Engineer: The site on the multiple antibiotic resistance protein MarR, from Caproiciproducens galactitolivorans, mixes oily helical surfaces with charged side chains. How does an acidic minibinder cover the first while accommodating the second?

The target sequence is MDSANFNELIAALLSIVPQINETFLRPIEQKSLGNLTPTQVRAIRILESRELLSMTQLSTEMDISKQHMTKIINALVEKGYVERVEDKTNRRLVLIQLTKFGRVQIQKSTQQAVELLRLQFKQISEEDKAALIEATQTIKSIVKKIMPGKGQTRNTEPRVEAKI

The starting binder is MSDDEEEERELQEVLKKRRAWQYIKDAVEELLEAAEKIIDEENDDDDDDDDIEDLQFVEVIFELFYLLFEMLEVIISRALN

Computed backbone of the complex, before any changes:
Amino acid sequence: MDSANFNELIAALLSIVPQINETFLRPIEQKSLGNLTPTQVRAIRILESRELLSMTQLSTEMDISKQHMTKIINALVEKGYVERVEDKTNRRLVLIQLTKFGRVQIQKSTQQAVELLRLQFKQISEEDKAALIEATQTIKSIVKKIMPGKGQTRNTEPRVEAKI
Amino acid sequence: MSDDEEEERELQEVLKKRRAWQYIKDAVEELLEAAEKIIDEENDDDDDDDDIEDLQFVEVIFELFYLLFEMLEVIISRALN
Repeated sequence: MDSANFNELIAALLSIVPQINETFLRPIEQKSLGNLTPTQVRAIRILESRELLSMTQLSTEMDISKQHMTKIINALVEKGYVERVEDKTNRRLVLIQLTKFGRVQIQKSTQQAVELLRLQFKQISEEDKAALIEATQTIKSIVKKIMPGKGQTRNTEPRVEAKI
Repeated sequence: MSDDEEEERELQEVLKKRRAWQYIKDAVEELLEAAEKIIDEENDDDDDDDDIEDLQFVEVIFELFYLLFEMLEVIISRALN
């Protein structure tokens, strides 16, 4: 692959990320977690993935100031989504985690998002659905050939393939 | 602007985008897991096969997004090194 084709591939892949977010994720979040700002939702999802983080770690992951992060965390604590806990080995270190209420609300929101996507995807034609399934298999095959260690990070065992 | 300065600026923009998409990748992964869980629950209920096929298609789409992110991550990691 020459440099021009490689740069085109990278540019195409980089452009799809904001499209996925704006087309699918942001509208669903507005319907299911509409009482939270987009920044508050981002913080909650990072905490769901990482479980326990310090204020410094959160501000670094979100690329915002610690002052702004403090305001976000204070609002989420007030709404009951997150809580501050002391580190077991260093009591001066304050960690942030989701509450049980926060975890339940995110779970419900995510399940509701799947149901909304189910309804939206019903309007895709059978021809387009078949094309998307074939494209997915093609990309999965390419990933396994070129990047065998990375093609297995999510345990891509064929729940989808077995049912399609 | 020199070639070295432009390359450094381009690298910093890629690193910023890589951090931003990690959040989106995690959200996609969570939606995929949720679809799998719902399908498991509906298989227990002896429910409508059309609903299960719709959920399976949601899984396909989010698996596709996840694979695109994996591909991008590997390509960017090799370009940085």

Analyst: We can follow that one step at a time. The structures and binding changes here all come from computation, not measurement.

Engineer: What happens when binder Glu10, in the first helix, goes to Leu?

Analyst: Glu10 has no steady contact with the target. The mutation is predicted to strengthen binding and is kept. Leu10 rests against target Asn7 and Ile10, and binder Leu11 also reaches that isoleucine, though a few contacts fade elsewhere. A nonpolar side chain probably covers this patch more easily than a carboxylate that prefers water.

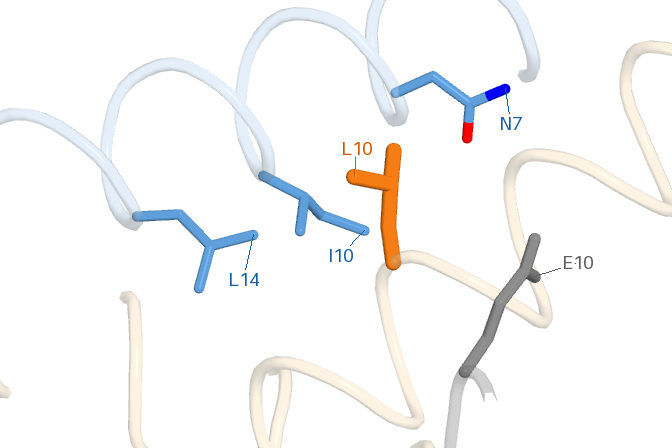
Glu10 to Leu near target Asn7, Ile10 and Leu14, with the old side chain gray, the new one orange and target residues blue. These views use one predicted model apiece and draw its polar contacts as dashes; the text counts only contacts that most of the models share.

Engineer: And Phe57 to Leu with Phe62 to Asn, in the binder's second helix?

Analyst: Phe57 lies among target Phe121, Ile124, Lys129, Leu132 and Ile133, while Phe62 touches target Leu25 and Leu117. The pair is predicted to bind far worse and is dropped. No reliable bound arrangement emerges, so there are no new contacts to read. Losing both rings plausibly strips away hydrophobic support, but their shares cannot be separated.

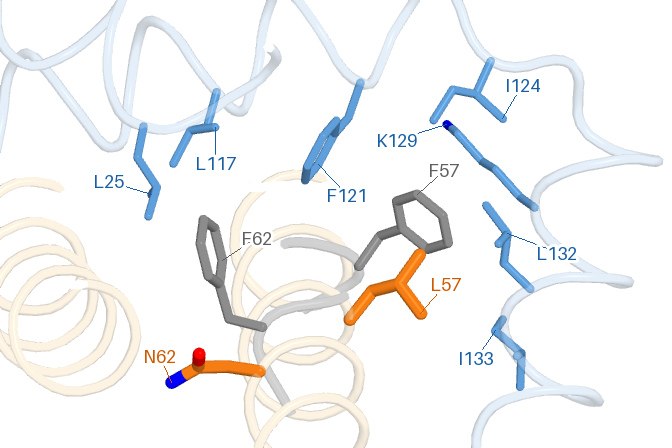
Phe57 to Leu and Phe62 to Asn, overlaid on the earlier pose near target Leu25, Leu117, Phe121 and Leu132.

Engineer: What about binder Tyr66 to Ala plus Phe69 to Met?

Analyst: Tyr66 has no lasting target partner, and Phe69 touches target Val17. Predicted binding is about the same, so neither is adopted. Ala66 stays out of contact and Met69 still meets Val17, which suggests that a flexible nonpolar chain can do this ring's job.

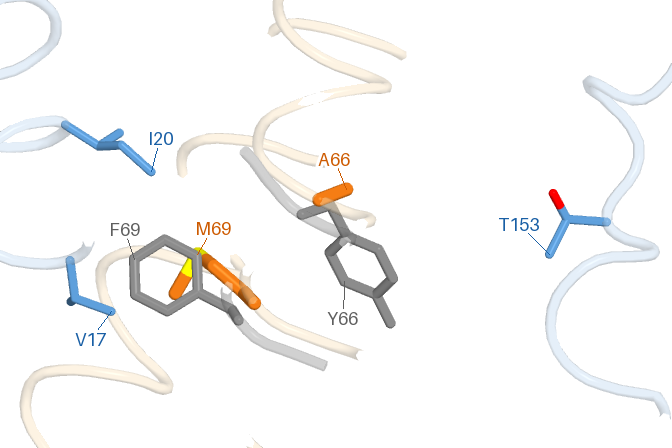
Phe69 to Met and Tyr66 to Ala, with target Val17, Ile20 and Thr153.

Engineer: How does binder Ala27 to Trp fare?

Analyst: Ala27, in the first helix, only grazes target Leu25. The variant is predicted to bind better and becomes the best design so far. Trp27 spreads across target Glu29, Arg45, Thr110 and Ala113. The indole likely fills space that a methyl group leaves empty, and its flat face can lie against the carbon portions of charged side chains.

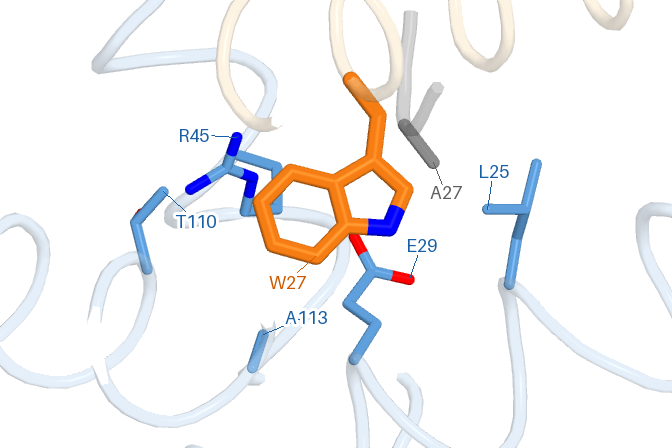
Ala27 to Trp among target Leu25, Glu29, Arg45, Thr110 and Ala113.

Engineer: Next is binder Phe65 to Trp.

Analyst: Phe65, in the second helix, contacts target Ile20 and Leu25. This step is predicted to strengthen binding, and it carries forward. Trp65 retains those partners and adds target Phe24 and Phe121. The larger ring system seems to fill this hydrophobic pocket more completely.

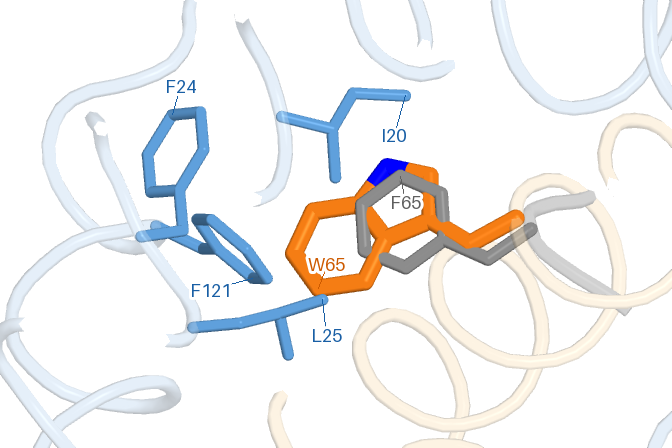
Phe65 to Trp beside target Ile20, Phe24, Leu25 and Phe121.

Engineer: What comes of binder Trp21 to Tyr together with Ile24 to Met?

Analyst: In the first helix, Trp21 brushes target Val17 and Ile24 leans on target Asn21. Together the mutations are predicted to bind better, and both stay. Tyr21 finds no steady partner at this stage, while Met24 meets the same asparagine. These contacts do not explain the gain, and neither mutation can take the credit alone.

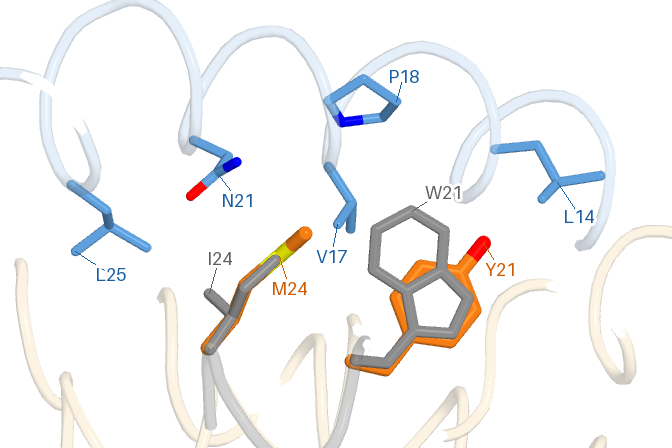
Ile24 to Met and Trp21 to Tyr near target Val17, Pro18, Asn21 and Leu25.

Engineer: And if binder Trp65 goes to Tyr?

Analyst: Trp65 sits against target Ile20, Phe24, Leu25 and Phe121. The change is predicted to weaken binding greatly, so Trp remains. Tyr65 touches target Val17 and Leu25, losing the isoleucine and both phenylalanines. Since the similarly sized Phe was tolerated here, size is unlikely to be the whole reason. The hydroxyl may be costly to bury in so oily a pocket.

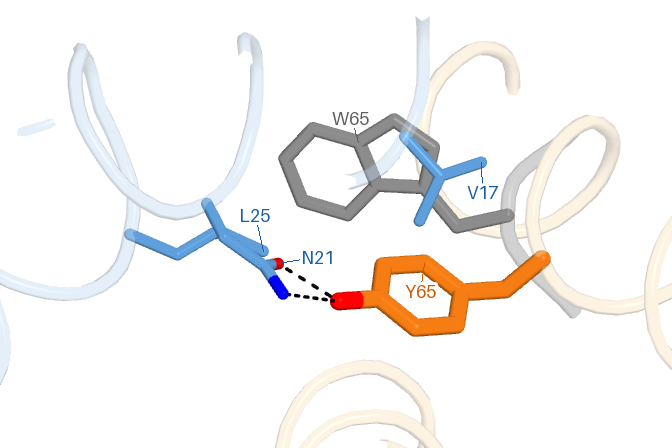
Trp65 to Tyr, with the old binder overlaid on the new pose near target Val17, Asn21 and Leu25.

Engineer: What does binder Ala34 to Met do?

Analyst: Ala34, in the first helix, is just within reach of target Thr110, Gln111 and Val114. There is no appreciable change in predicted binding, and Ala stays. Met34 does settle against those residues, but perhaps the cost of ordering its flexible chain cancels the added contact.

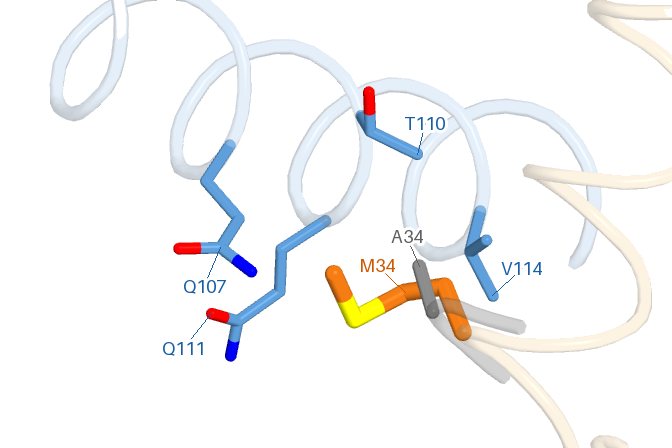
Ala34 to Met beside target Thr110, Gln111 and Val114.

Engineer: How about Asp4 to Arg, near the binder's N-terminus?

Analyst: Asp4 has no regular contact with the target at this point. Predicted binding is essentially unchanged, and the mutation is set aside. Arg4 finds no partner either, so the reversed charge probably just faces water.

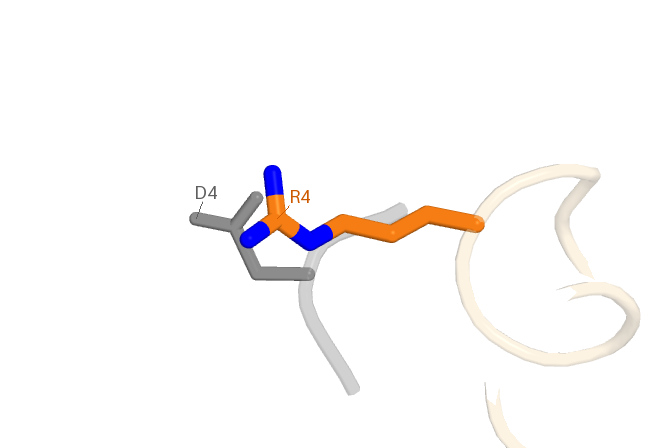
Asp4 to Arg, with the old binder overlaid on the new pose and no target residue close enough to draw.

Engineer: Now take binder Glu7 to Val with Ala20 to Glu.

Analyst: Both are in the first helix, where Glu7 skims target Asn7 and Ala20 has no steady contact. The combination is predicted to bind better and becomes the best design so far. Val7 nestles against target Asn7 and Ala11. Glu20 makes a hydrogen bond to target Asn21 and a salt bridge with target Arg26, despite the like charge of target Glu22 nearby. Binder Asp4 also gains a hydrogen bond to Asn7. Nonpolar coverage and charge pairing could each help, but this step does not separate them.

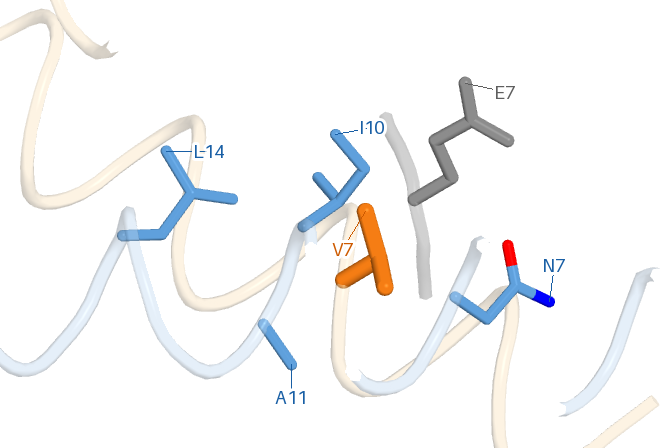
Glu7 to Val, with the old binder overlaid on the new pose near target Asn7, Ile10, Ala11 and Leu14.

Engineer: What follows from binder Asp54 to Glu?

Analyst: Asp54, in the second helix, lies against target Arg118. The variant is predicted to bind about equally well and is not kept. Glu54 forms a salt bridge with Arg118 and reaches target Lys122. Such a pairing may gain little when water already satisfies both charges.

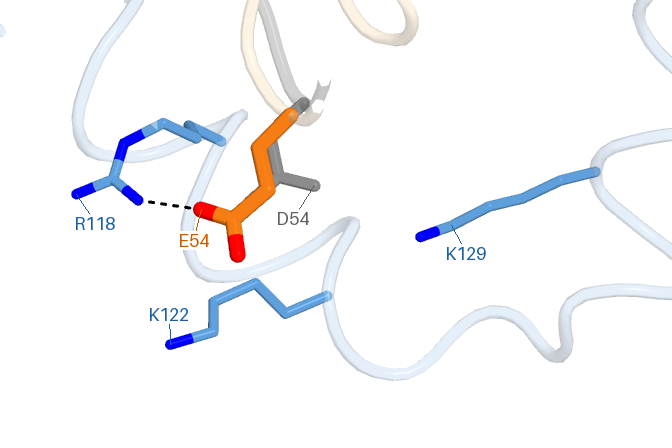
Asp54 to Glu near target Arg118, Lys122 and Lys129.

Engineer: And binder Leu11 to Lys?

Analyst: Leu11, in the first helix, now touches target Leu14. The mutation is predicted to weaken binding, so Leu is retained. Lys11 makes no steady target contact. Its charged tip probably favors water, giving up the leucine-to-leucine contact.

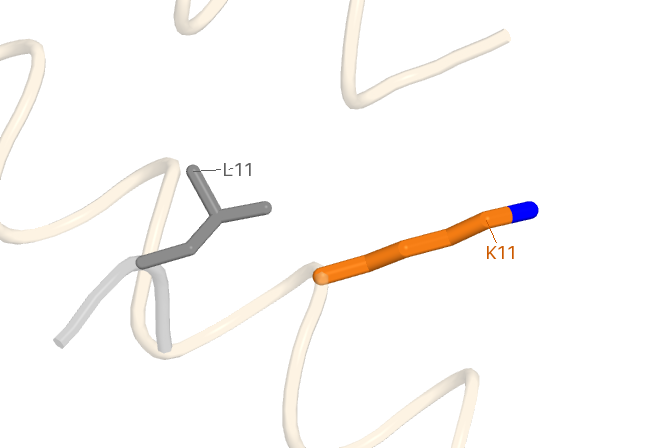
Leu11 to Lys, with the old binder overlaid on the new pose and no target residue near enough to show.

Engineer: One helical turn along, what about binder Val14 to Met?

Analyst: Val14 also rests on target Leu14. This variant is predicted to bind worse and is discarded. Met14 keeps that contact and adds target Pro18, but the salt bridge from binder Lys17 to target Glu22 disappears. The longer chain may nudge the helix out of its preferred fit.

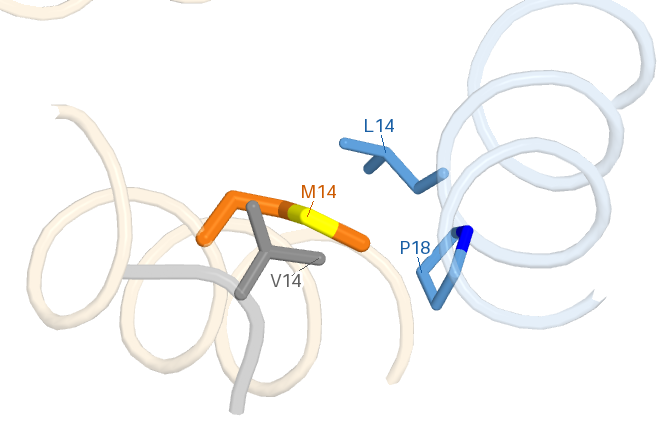
Val14 to Met beside target Leu14 and Pro18.

Engineer: What happens with binder Phe62 to Gln?

Analyst: Phe62 now covers target Val114 and Leu117. Gln is predicted to weaken binding sharply, and Phe stays. Gln62 has no lasting target contact, and binder Trp27 loses a hydrogen bond to target Thr110. An amide seems a poor cover for these aliphatic residues. That fits the earlier variant containing Asn62, although it leaves the contribution of Leu57 unknown.

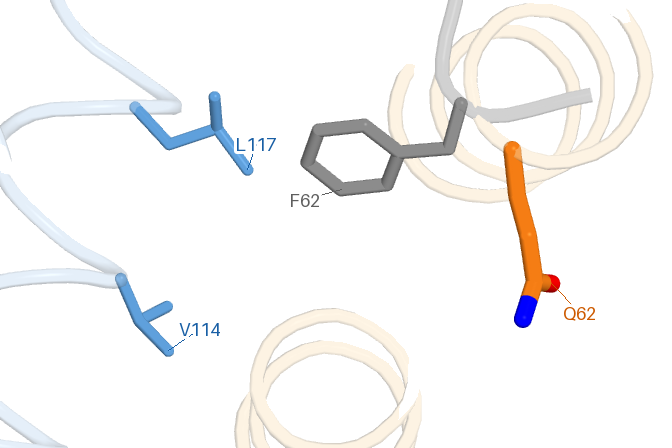
Phe62 to Gln near target Val114 and Leu117.

Engineer: And binder Trp27 to Tyr with Trp65 to Met?

Analyst: Trp27 contacts target Leu25, Ile28, Glu29, Arg45 and Ala113, and hydrogen bonds to Thr110. Trp65 meets target Ile20, Phe24, Leu25, Leu117 and Phe121. The pair is predicted to bind worse and is not adopted. Tyr27 holds only Glu29 and Arg45, and Met65 only Ile20 and Leu25. Both smaller side chains probably leave space unfilled, though the loss cannot be assigned to either.

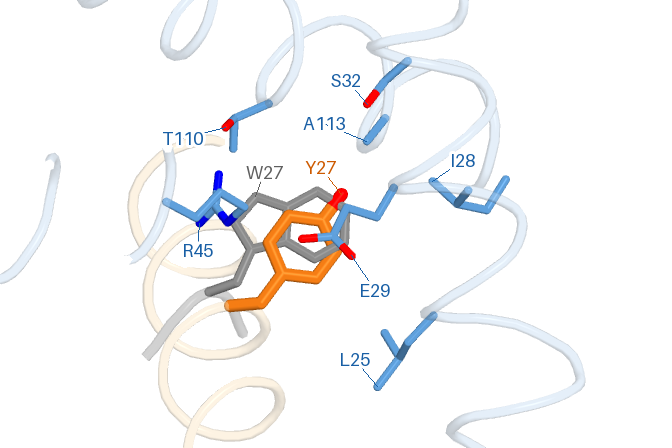
Trp27 to Tyr among target Leu25, Ile28, Glu29, Arg45, Thr110 and Ala113.

Engineer: Which design comes out best overall?

Analyst: The one combining Glu7 to Val, Glu10 to Leu, Ala20 to Glu, Trp21 to Tyr, Ile24 to Met, Ala27 to Trp and Phe65 to Trp. It is predicted to bind far better than the starting binder, with a confidently modelled interface.

Its sequence is MSDDEEVERLLQEVLKKRREYQYMKDWVEELLEAAEKIIDEENDDDDDDDDIEDLQFVEVIFELWYLLFEMLEVIISRALN

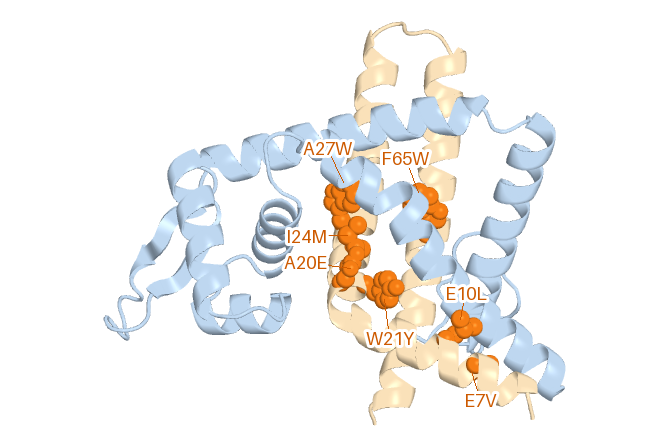
The whole final complex, with the target pale blue, the binder pale orange and side chains that differ from the start as orange spheres.

Engineer: So what does this target want from a binder?

Analyst: The predictions favor large hydrophobic side chains at the center: binder Trp65 in the pocket around target Phe24 and Phe121, Phe62 over target Val114 and Leu117, and Trp27 reaching from target Leu25 to Thr110. Binder Phe57 also makes broad contact around target Leu132, though it is never changed alone.

Along the first helix, they favor aliphatic residues at binder positions 10, 11 and 14, facing the surface around target Ala11 and Leu14, with compact Val preferred to Met at 14. Binder Val7 and Glu20, the latter paired with target Arg26, are supported only as a combination, as are Tyr21 and Met24.

They argue against an amide at binder position 62, Tyr at 65, Lys at 11, and shrinking both tryptophans together. Extra bulk at 34, a longer acid at 54 and a reversed charge at 4 bring no predicted benefit.